# Mutating a minibinder against an AlwI family endonuclease

The target is an AlwI family type II restriction endonuclease from Streptococcus alactolyticus.

Target sequence, possibly a single domain: MPISTAGGGKSDIIGDYGKFNIGIEVTLSTGQKQFEMEGEPVSRHIGEMQVEKPTFGIFIADSLNETVINHFYTLSHQKSKIYNGTVDIIPMDTRTFIEFFKQATCKNIEPEELYSIHEHSILVSKQMLIEDKTEEDWHNSVIQKVFEIVG

Starting minibinder sequence: MSEKEERKELAKELVDVVKGMLEVLRERAAAGPSPSPAGAAFDELVAEALIDRLEDILRRLRRRR

Folding the sequences together gives this model.
């Protein structure tokens, strides 16, 4: 049986919420390899999925590389003709994801509330660009929204 | 087992746990209103087990050199 090469952009973790999907990439990569082997490929995978059905991503790493965060920030406010819109991938370190999961299981979160994280991400990304803010400002705002939803 | 093979196995375990965590979140979203106090306690125990497994994977990874 042929062995497929597991690229960093191929996500086996897809949650179908009916009107949208969430794709998750989780990686052990660190440093610059995190962008080259995982960050850019996952962007392509999420982009391909969103052509067929609204989709956003979550990128989980034990330590987030700044280049990956900047890449996702840039994608979240740059429209792609190939992907029919902006590509939105929310970076989370493992501590943040664990805390999110813990709080999320203590509460009933509707799919629309999860989708509102994506809506917030896109809105704030454009605002931060206009205000000449940084990828860190965008990331902090998105994570704050995540914990407002579960809090 | 070589270091590369060990990291591949840990990466696979990590994917499996995160997939399980997402499935739990998706099932809760489909289930509707907050569960009873007993149901909430059970859900917390399930979540703790997944978190413990994830933390164990990360701890094993961080100890490798």
């Amino acid at each position: 049986m042929p062995i497929s090469t597991a690229g960093g952009g191929k996500s086996d973790i897809i949650g179908d919420y009916g009107k949208f999907n969430i794709g998750i990439e989780v990686t052990l990569s660190t440093g610059q390899k995190q962008f080259e082997m995982e960050g850019e490929p996952v962007s392509r995978h999420i982009g391909e999925m969103q052509v067929e059905k609204p989709t956003f991503g979550i990128f989980i790493a034990d330590s987030l590389n700044e280049t990956v965060i900047n890449h996702f920030y840039t994608l979240s406010h740059q429209k792609s003709k190939i992907y029919n819109g902006t590509v939105d991938i929310i970076p989370m370190d493992t501590r943040t994801f664990i805390e999110f999961f813990k709080q999320a299981t203590c509460k009933n979160i509707e799919p629309e509330e999860l989708y509102s994280i994506h809506e917030h991400s896109i809105l704030v990304s454009k605002q931060m660009l206009i205000e000449d803010k940084t990828e860190e400002d965008w990331h902090n705002s998105v994570i704050q929204k995540v914990f407002e939803i579960v809090g | 087992m070589s270091e590369k093979e060990e990291r591949k196995e840990l990466a696979k375990e990590l994917v499996d746990v995160v997939k399980g965590m997402l499935e739990v979140l998706r099932e809760r979203a489909a289930a509707g209103p907050s569960p009873s106090p007993a149901g909430a306690a059970f859900d917390e125990l399930v979540a703790e087990a997944l978190i413990d497994r994830l933390e164990d994977i990360l701890r094993r990874l961080r100890r490798r050199r």

All structures and binding outcomes here come from computed models of the complex, not from measurements.

## L10F

Would L10F, in the binder's first helix, bind the target less well than the starting design? No, it is predicted to bind about as well.

Leu10 only grazes the target's Leu28, and the larger phenylalanine does no more. A hydrogen bond from binder Arg7 to that leucine's backbone disappears at no evident cost. The starting design stays.

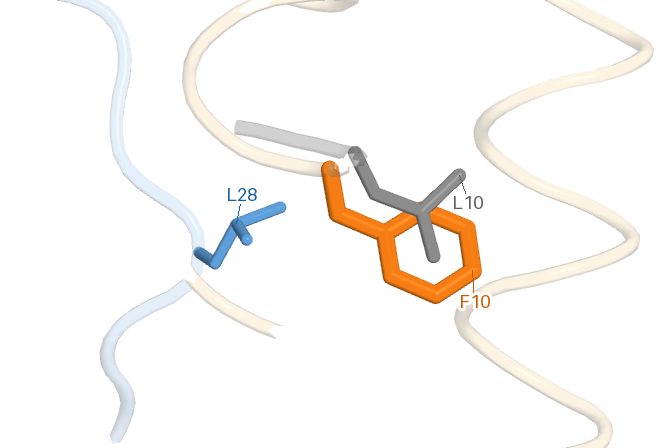
L10F beside target Leu28, with the old side chain in gray, the new one in orange and the target in blue. The close-ups each come from a single predicted structure, whose polar contacts are dashed; the description keeps to bonds found in a majority of the models.

## L22Y

Is the L22Y variant a weaker or stronger partner for the target? Weaker, the prediction suggests.

In the first helix, Leu22 rests against the target's Ile13, Ile14, Gly15 and Ile24. Tyrosine gives up Ile14, reaches target Ile3 and hydrogen-bonds to target Tyr17. Meanwhile, binder Ala11, Val15 and Val18 each lose some packing. Accommodating the polar hydroxyl may shift the helix, costing more than the new bond returns. Leucine stays.

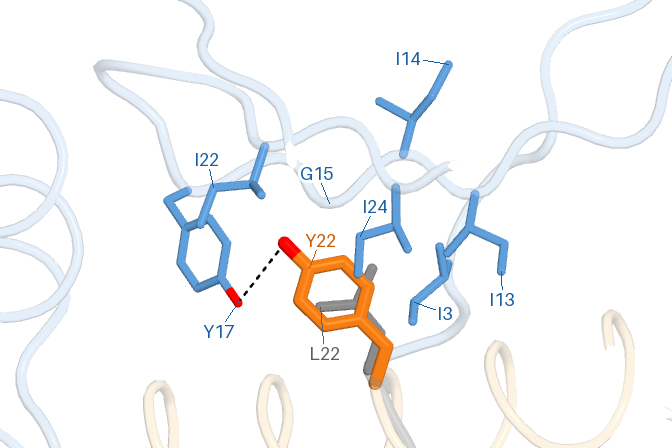
L22Y among target residues including Ile3, Ile13, Gly15, Tyr17 and Ile24.

## L25W

What's the likely effect of L25W? A large loss in predicted binding.

Leu25, a turn farther along the first helix, sits against Phe101 and Ala104 on a target helix. Tryptophan keeps both and adds the target's Phe97 and Phe100, so the contacts alone don't explain the loss. Its double ring may be too bulky to fit comfortably. The mutation is dropped.

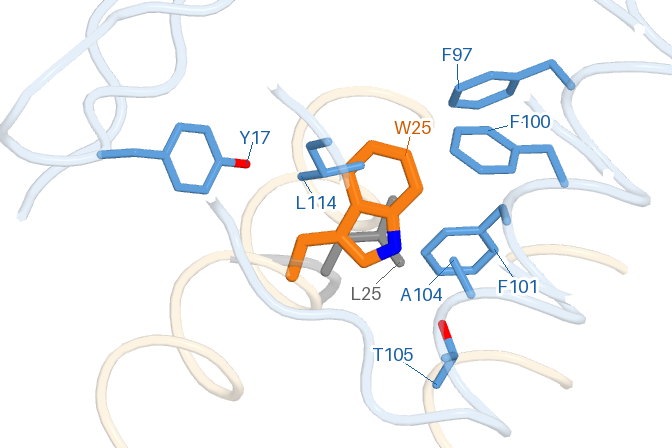
L25W with nearby target residues, including Phe97, Phe100, Phe101 and Ala104.

## I51R

Would you expect I51R to loosen the binder's hold on the target? Yes, the modelled hold loosens.

Ile51, in the second helix, lies against the target's Phe101 and Lys102, and arginine touches the same pair. The likely trouble is chemical: a branched hydrocarbon suits the aromatic ring, whereas arginine brings a positive charge close to an already positive lysine. Isoleucine is retained.

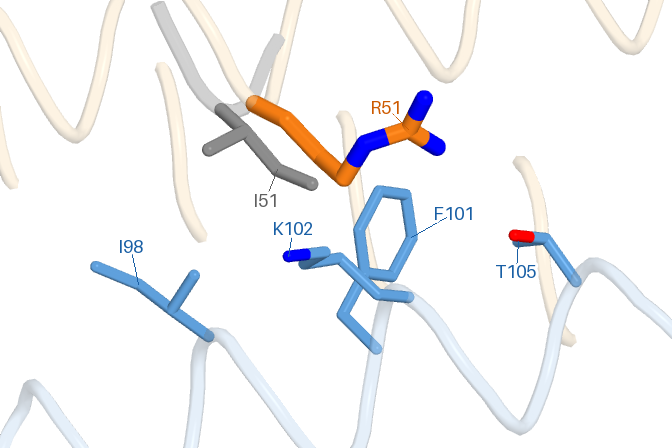
I51R facing target Ile98, Phe101, Lys102 and Thr105.

## R28K

Would ordering R28K give you a better binder than you have now? No, the prediction is an equivalent one.

The binder's Arg28, late in the first helix, leans on target Thr105 and hydrogen-bonds to the target backbone at Thr105 and Lys107. Lysine preserves the Thr105 interactions but loses the bond to Lys107, while binder Pro33 comes to touch target Asn108. Either long, positive side chain seems to serve, and Arg28 stays.

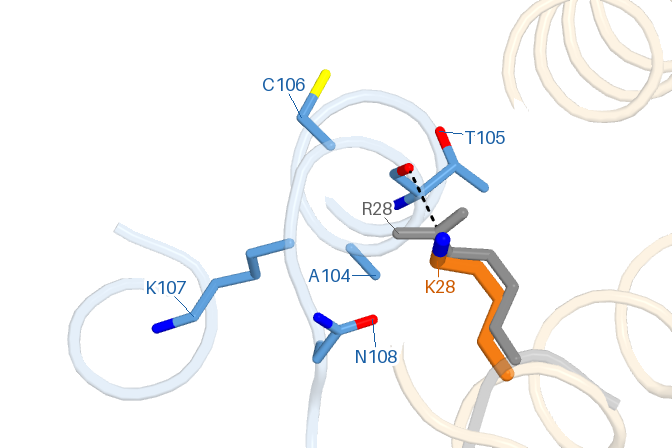
R28K alongside the target stretch from Ala104 to Asn108.

## L22F

Would you call L22F beneficial, detrimental or neutral? Beneficial, according to the prediction.

Phenylalanine keeps leucine's contact with target Ile24 but trades Ile13, Ile14 and Gly15 for the target's Ile58, Ile60 and Phe97. Binder Leu54 and Leu58 gain packing, while Val18 and Arg26 lose some and Arg7 loses its hydrogen bond.

Phenylalanine is tyrosine without the hydroxyl, so this hydrophobic patch appears to welcome a ring as long as it has no polar tip. L22F is carried forward as the best design so far.

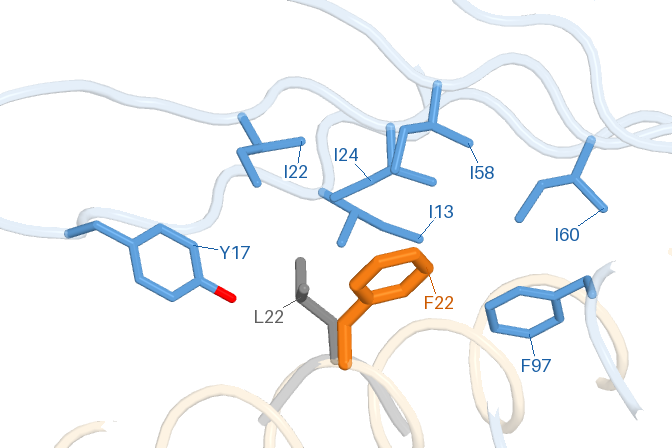
L22F amid target residues including Ile13, Ile24, Ile58, Ile60 and Phe97.

## V15H

Would adding V15H make the best design so far bind less well? No, it is predicted to bind better.

In the L22F design, Val15 of the first helix touches the target's Ser11, Ile13 and Val26. Histidine keeps Ile13, lets go of Val26, reaches target Lys10 and hydrogen-bonds to the Ser11 backbone. A ring that can both pack and bond plausibly suits this boundary between a polar loop and a hydrophobic strand.

Elsewhere in the binder, Arg7 regains its hydrogen bond, Val18 loses target Ile13, and Phe22 shifts from target Ile58 and Ile60 toward Ile13 and Gly15. The best design so far is now V15H/L22F.

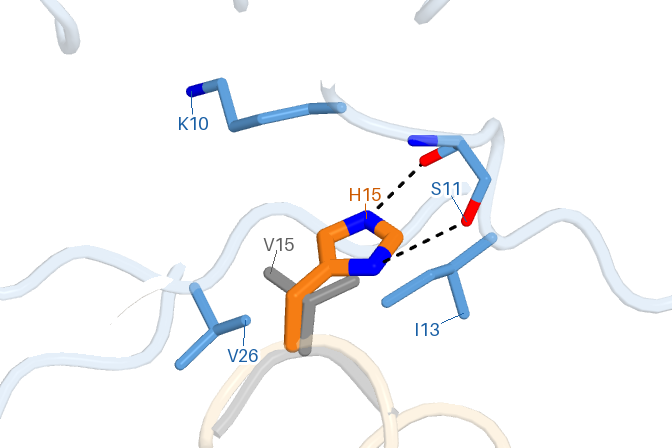
V15H next to target Lys10, Ser11, Ile13 and Val26.

## L25H

Does L25H make a weaker or stronger partner for the target? A far weaker one, by prediction.

Leu25 now nestles against the target's Phe100, Phe101 and Ala104. Histidine abandons them all and touches target Leu114 instead, and binder Ala29 loses target Pro111. Taken with the tryptophan result, this suggests a site that needs both leucine's moderate size and its nonpolar character. Leu25 remains.

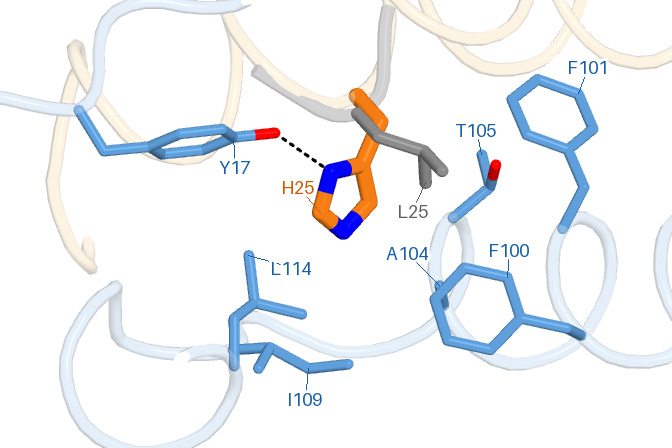
L25H with target residues including Phe100, Phe101, Ala104 and Leu114.

## E44Q

What is E44Q likely to do? It makes no real difference to computed binding.

Glu44, in the second helix, has no lasting contact with the target, and neither does glutamine. Removing a negative charge here seems to go unnoticed, and the mutation is not kept.

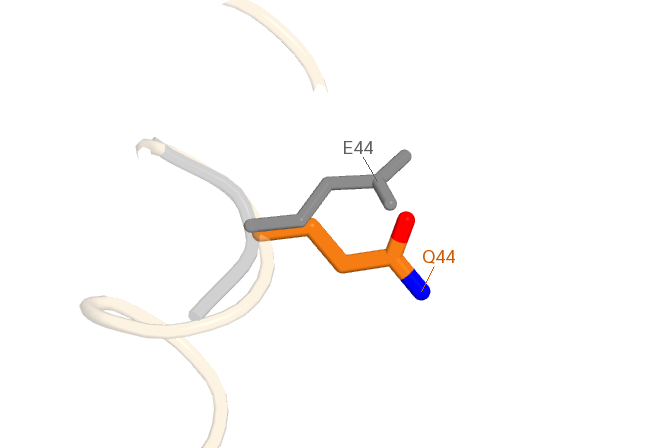
E44Q, with no target residue near enough to be shown.

## A30L

Would you expect A30L to loosen the binder's grip? No, the predicted grip is essentially unchanged.

Ala30, late in the first helix, makes no consistent contact, and leucine merely brushes the target's Asp16, Tyr17 and Pro111. Binder Phe22 moves from target Ile13, Gly15 and Tyr17 to Ile58, Ile60 and Phe97, hinting that its ring has two comparable resting places. Alanine stays.

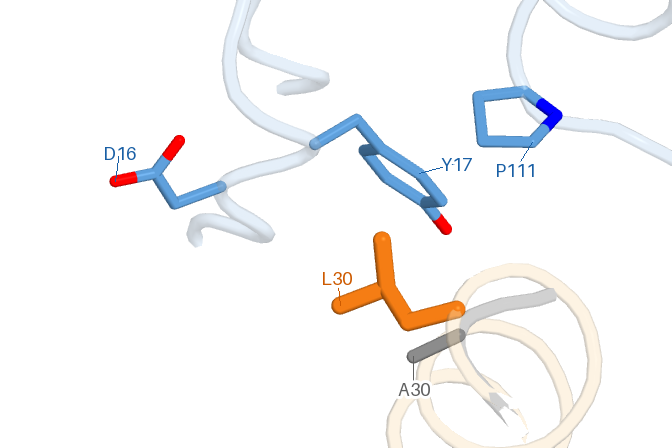
A30L near target Asp16, Tyr17 and Pro111.

## K19R

Would ordering K19R get you a better binder? No, it is expected to be equivalent.

Lys19, in the first helix, lies against target Ile13. Arginine does likewise and adds a hydrogen bond to the backbone of target Asp12, but binder His15 loses touch with target Lys10. The gain and loss may cancel, and Lys19 is retained.

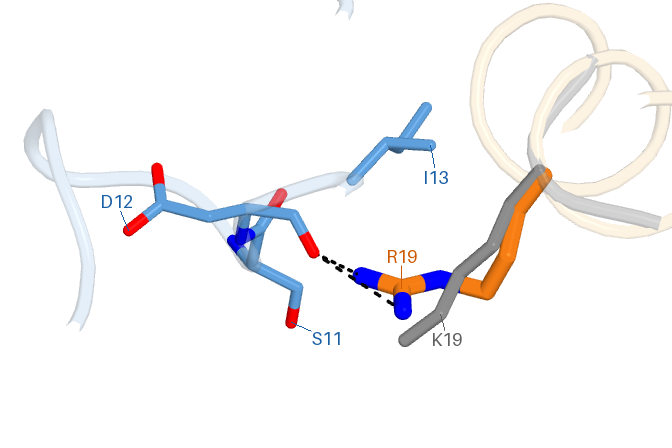
K19R beside target Ser11, Asp12 and Ile13.

## A40R

Is A40R beneficial, detrimental or neutral? Neutral, as modelled.

Neither alanine nor arginine engages the target steadily from this spot on the second helix. Binder Phe22 again switches to the target's Ile58, Ile60 and Phe97, with no apparent benefit. The best design so far remains V15H/L22F.

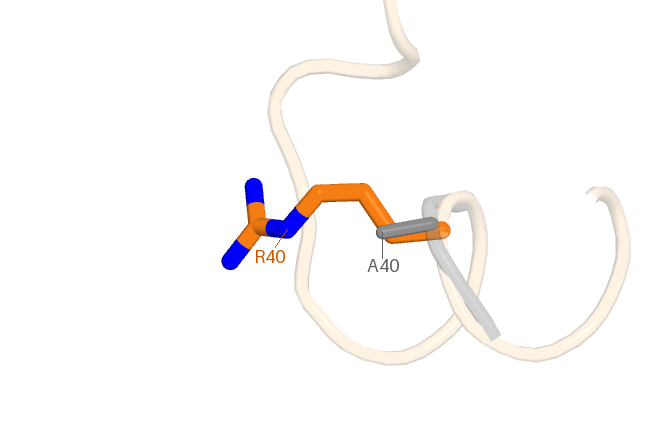
A40R, with no target residue within drawing distance.

## L14I

Would the L14I variant bind less well than the best design so far? No, its predicted binding is about the same.

Leu14, in the first helix, meets the target's Val26 and Leu28, as does isoleucine. The two are equally large and hydrophobic, and this surface seems indifferent to where they branch. Leucine stays.

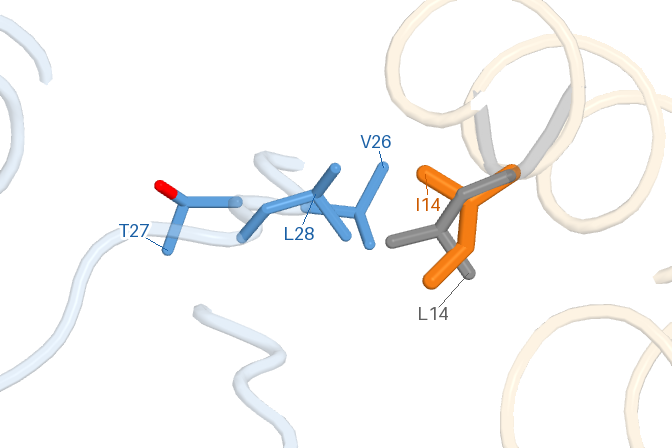
L14I against target Val26, Thr27 and Leu28.

## L61R

Is the L61R variant a weaker or stronger partner? Apparently neither, going by the prediction.

Leu61, late in the second helix, rests on target Leu28. Arginine keeps that contact and hydrogen-bonds to the Leu28 backbone. However, binder Arg7 loses its own bond there, binder Ala11 parts from the same leucine, and binder Arg65 loses a salt bridge to target Asp62. The new bond looks like an exchange with no net gain, and L61R is set aside.

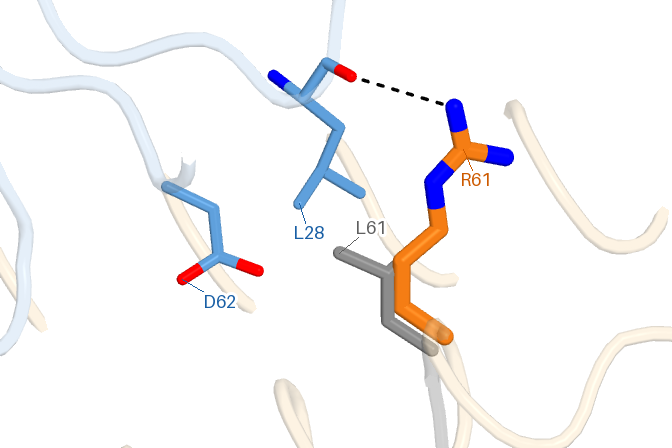
L61R with target Leu28 and Asp62.

## R65H

What's the likely effect of R65H? Little or no change in predicted binding.

Arg65, the binder's last residue, lies beyond the second helix and forms a salt bridge with target Asp62. Histidine makes no stable contact. Chain ends tend to be mobile and exposed to water, which may be why losing the bridge matters so little. The mutation is not adopted.

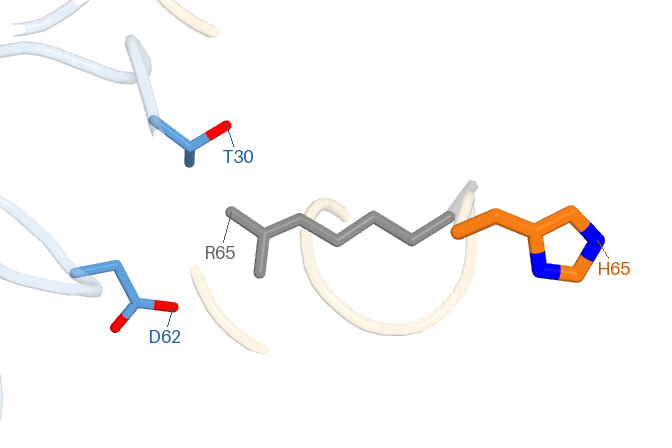
R65H near target Thr30 and Asp62.

## R65L

Would you expect R65L to loosen the hold on the target? No, the computed hold stays much the same.

Leucine also gives up the bridge to target Asp62 and finds nothing to settle against. With both a polar and a nonpolar replacement tolerated, the terminal salt bridge appears dispensable. Neither is an improvement, so Arg65 stays.

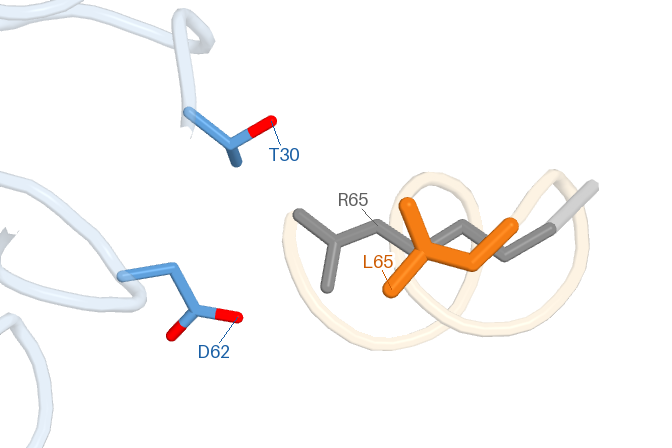
R65L shown with target Thr30 and Asp62.

## L54F

Would ordering L54F improve on the binder you have? No, the models make it an equivalent binder.

Leu54, in the second helix, touches target Ile98, and phenylalanine extends to the target's Thr94 and Phe97 as well. Binder Ile51 also reaches Ile98, and binder Glu55 forms a salt bridge with target Lys102. Against that, binder His15 and Leu58 lose target Lys10 and Asp62, respectively. Broader contact brings no clear advantage here, and leucine is kept.

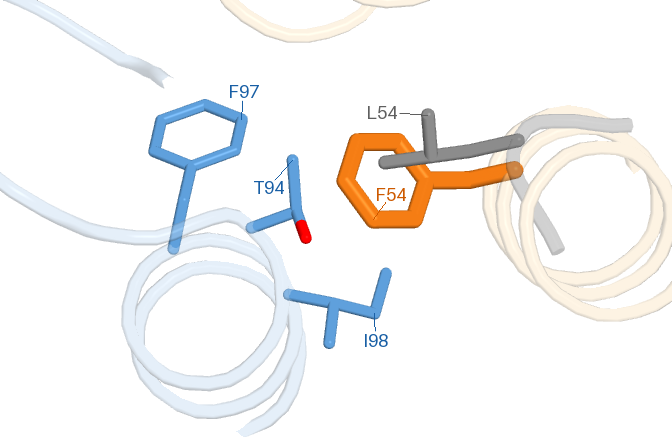
L54F facing target Thr94, Phe97 and Ile98.

## R7T

Which word fits R7T: beneficial, detrimental or neutral? Neutral is the prediction.

Arg7, early in the first helix, lies against target Leu28 and hydrogen-bonds to its backbone. The shorter threonine scarcely reaches it, and binder Phe22 also loses target Tyr17. The bond has come and gone in earlier trials, so it probably contributes little. R7T is not carried forward.

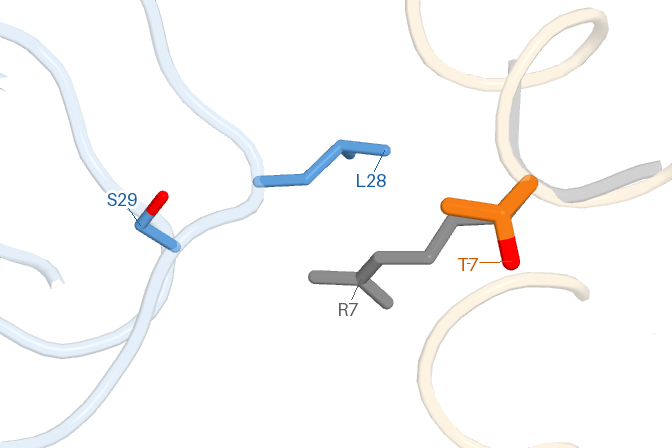
R7T beside target Leu28 and Ser29.

## The final design and what the target wants

The best design overall is V15H/L22F. It is predicted to bind far better than the starting design, and its interface is modelled with confidence.

Final sequence: MSEKEERKELAKELHDVVKGMFEVLRERAAAGPSPSPAGAAFDELVAEALIDRLEDILRRLRRRR

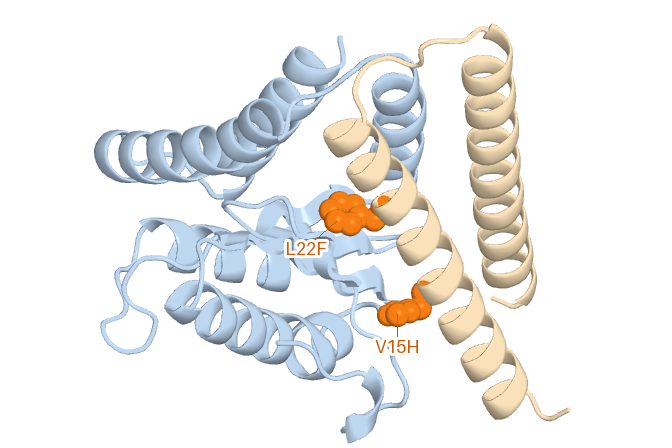
The final complex, with the target in pale blue, the binder in pale orange and the V15H/L22F side chains as orange spheres.

The predictions favor a largely hydrophobic face built from both binder helices. On the first, Leu14, Val18, Met21, Phe22, Val24 and Leu25 span the target's strands and the helix bearing its Phe97 and Phe101. On the second, Ala47, Ile51, Leu54 and Leu58 line that same target helix. Several of these were never mutated, so their roles rest on modelled contacts alone.

The clearest preferences are at binder positions 15, 22, 25 and 51. The models favor histidine over valine at 15, where it can bond to the target's backbone, and a nonpolar phenylalanine ring at 22. They favor keeping leucine at 25 and isoleucine at 51. They argue against tyrosine at 22, arginine at 51 beside the target's Lys102 and, most strongly, tryptophan or histidine at 25.

The substitutions tried at binder positions 7, 10, 14, 19, 28, 30, 40, 44, 54, 61 and 65 leave predicted binding about the same. For this target, the predictions reward side chains of suitable size and polarity at a few sites more than they reward extra contacts.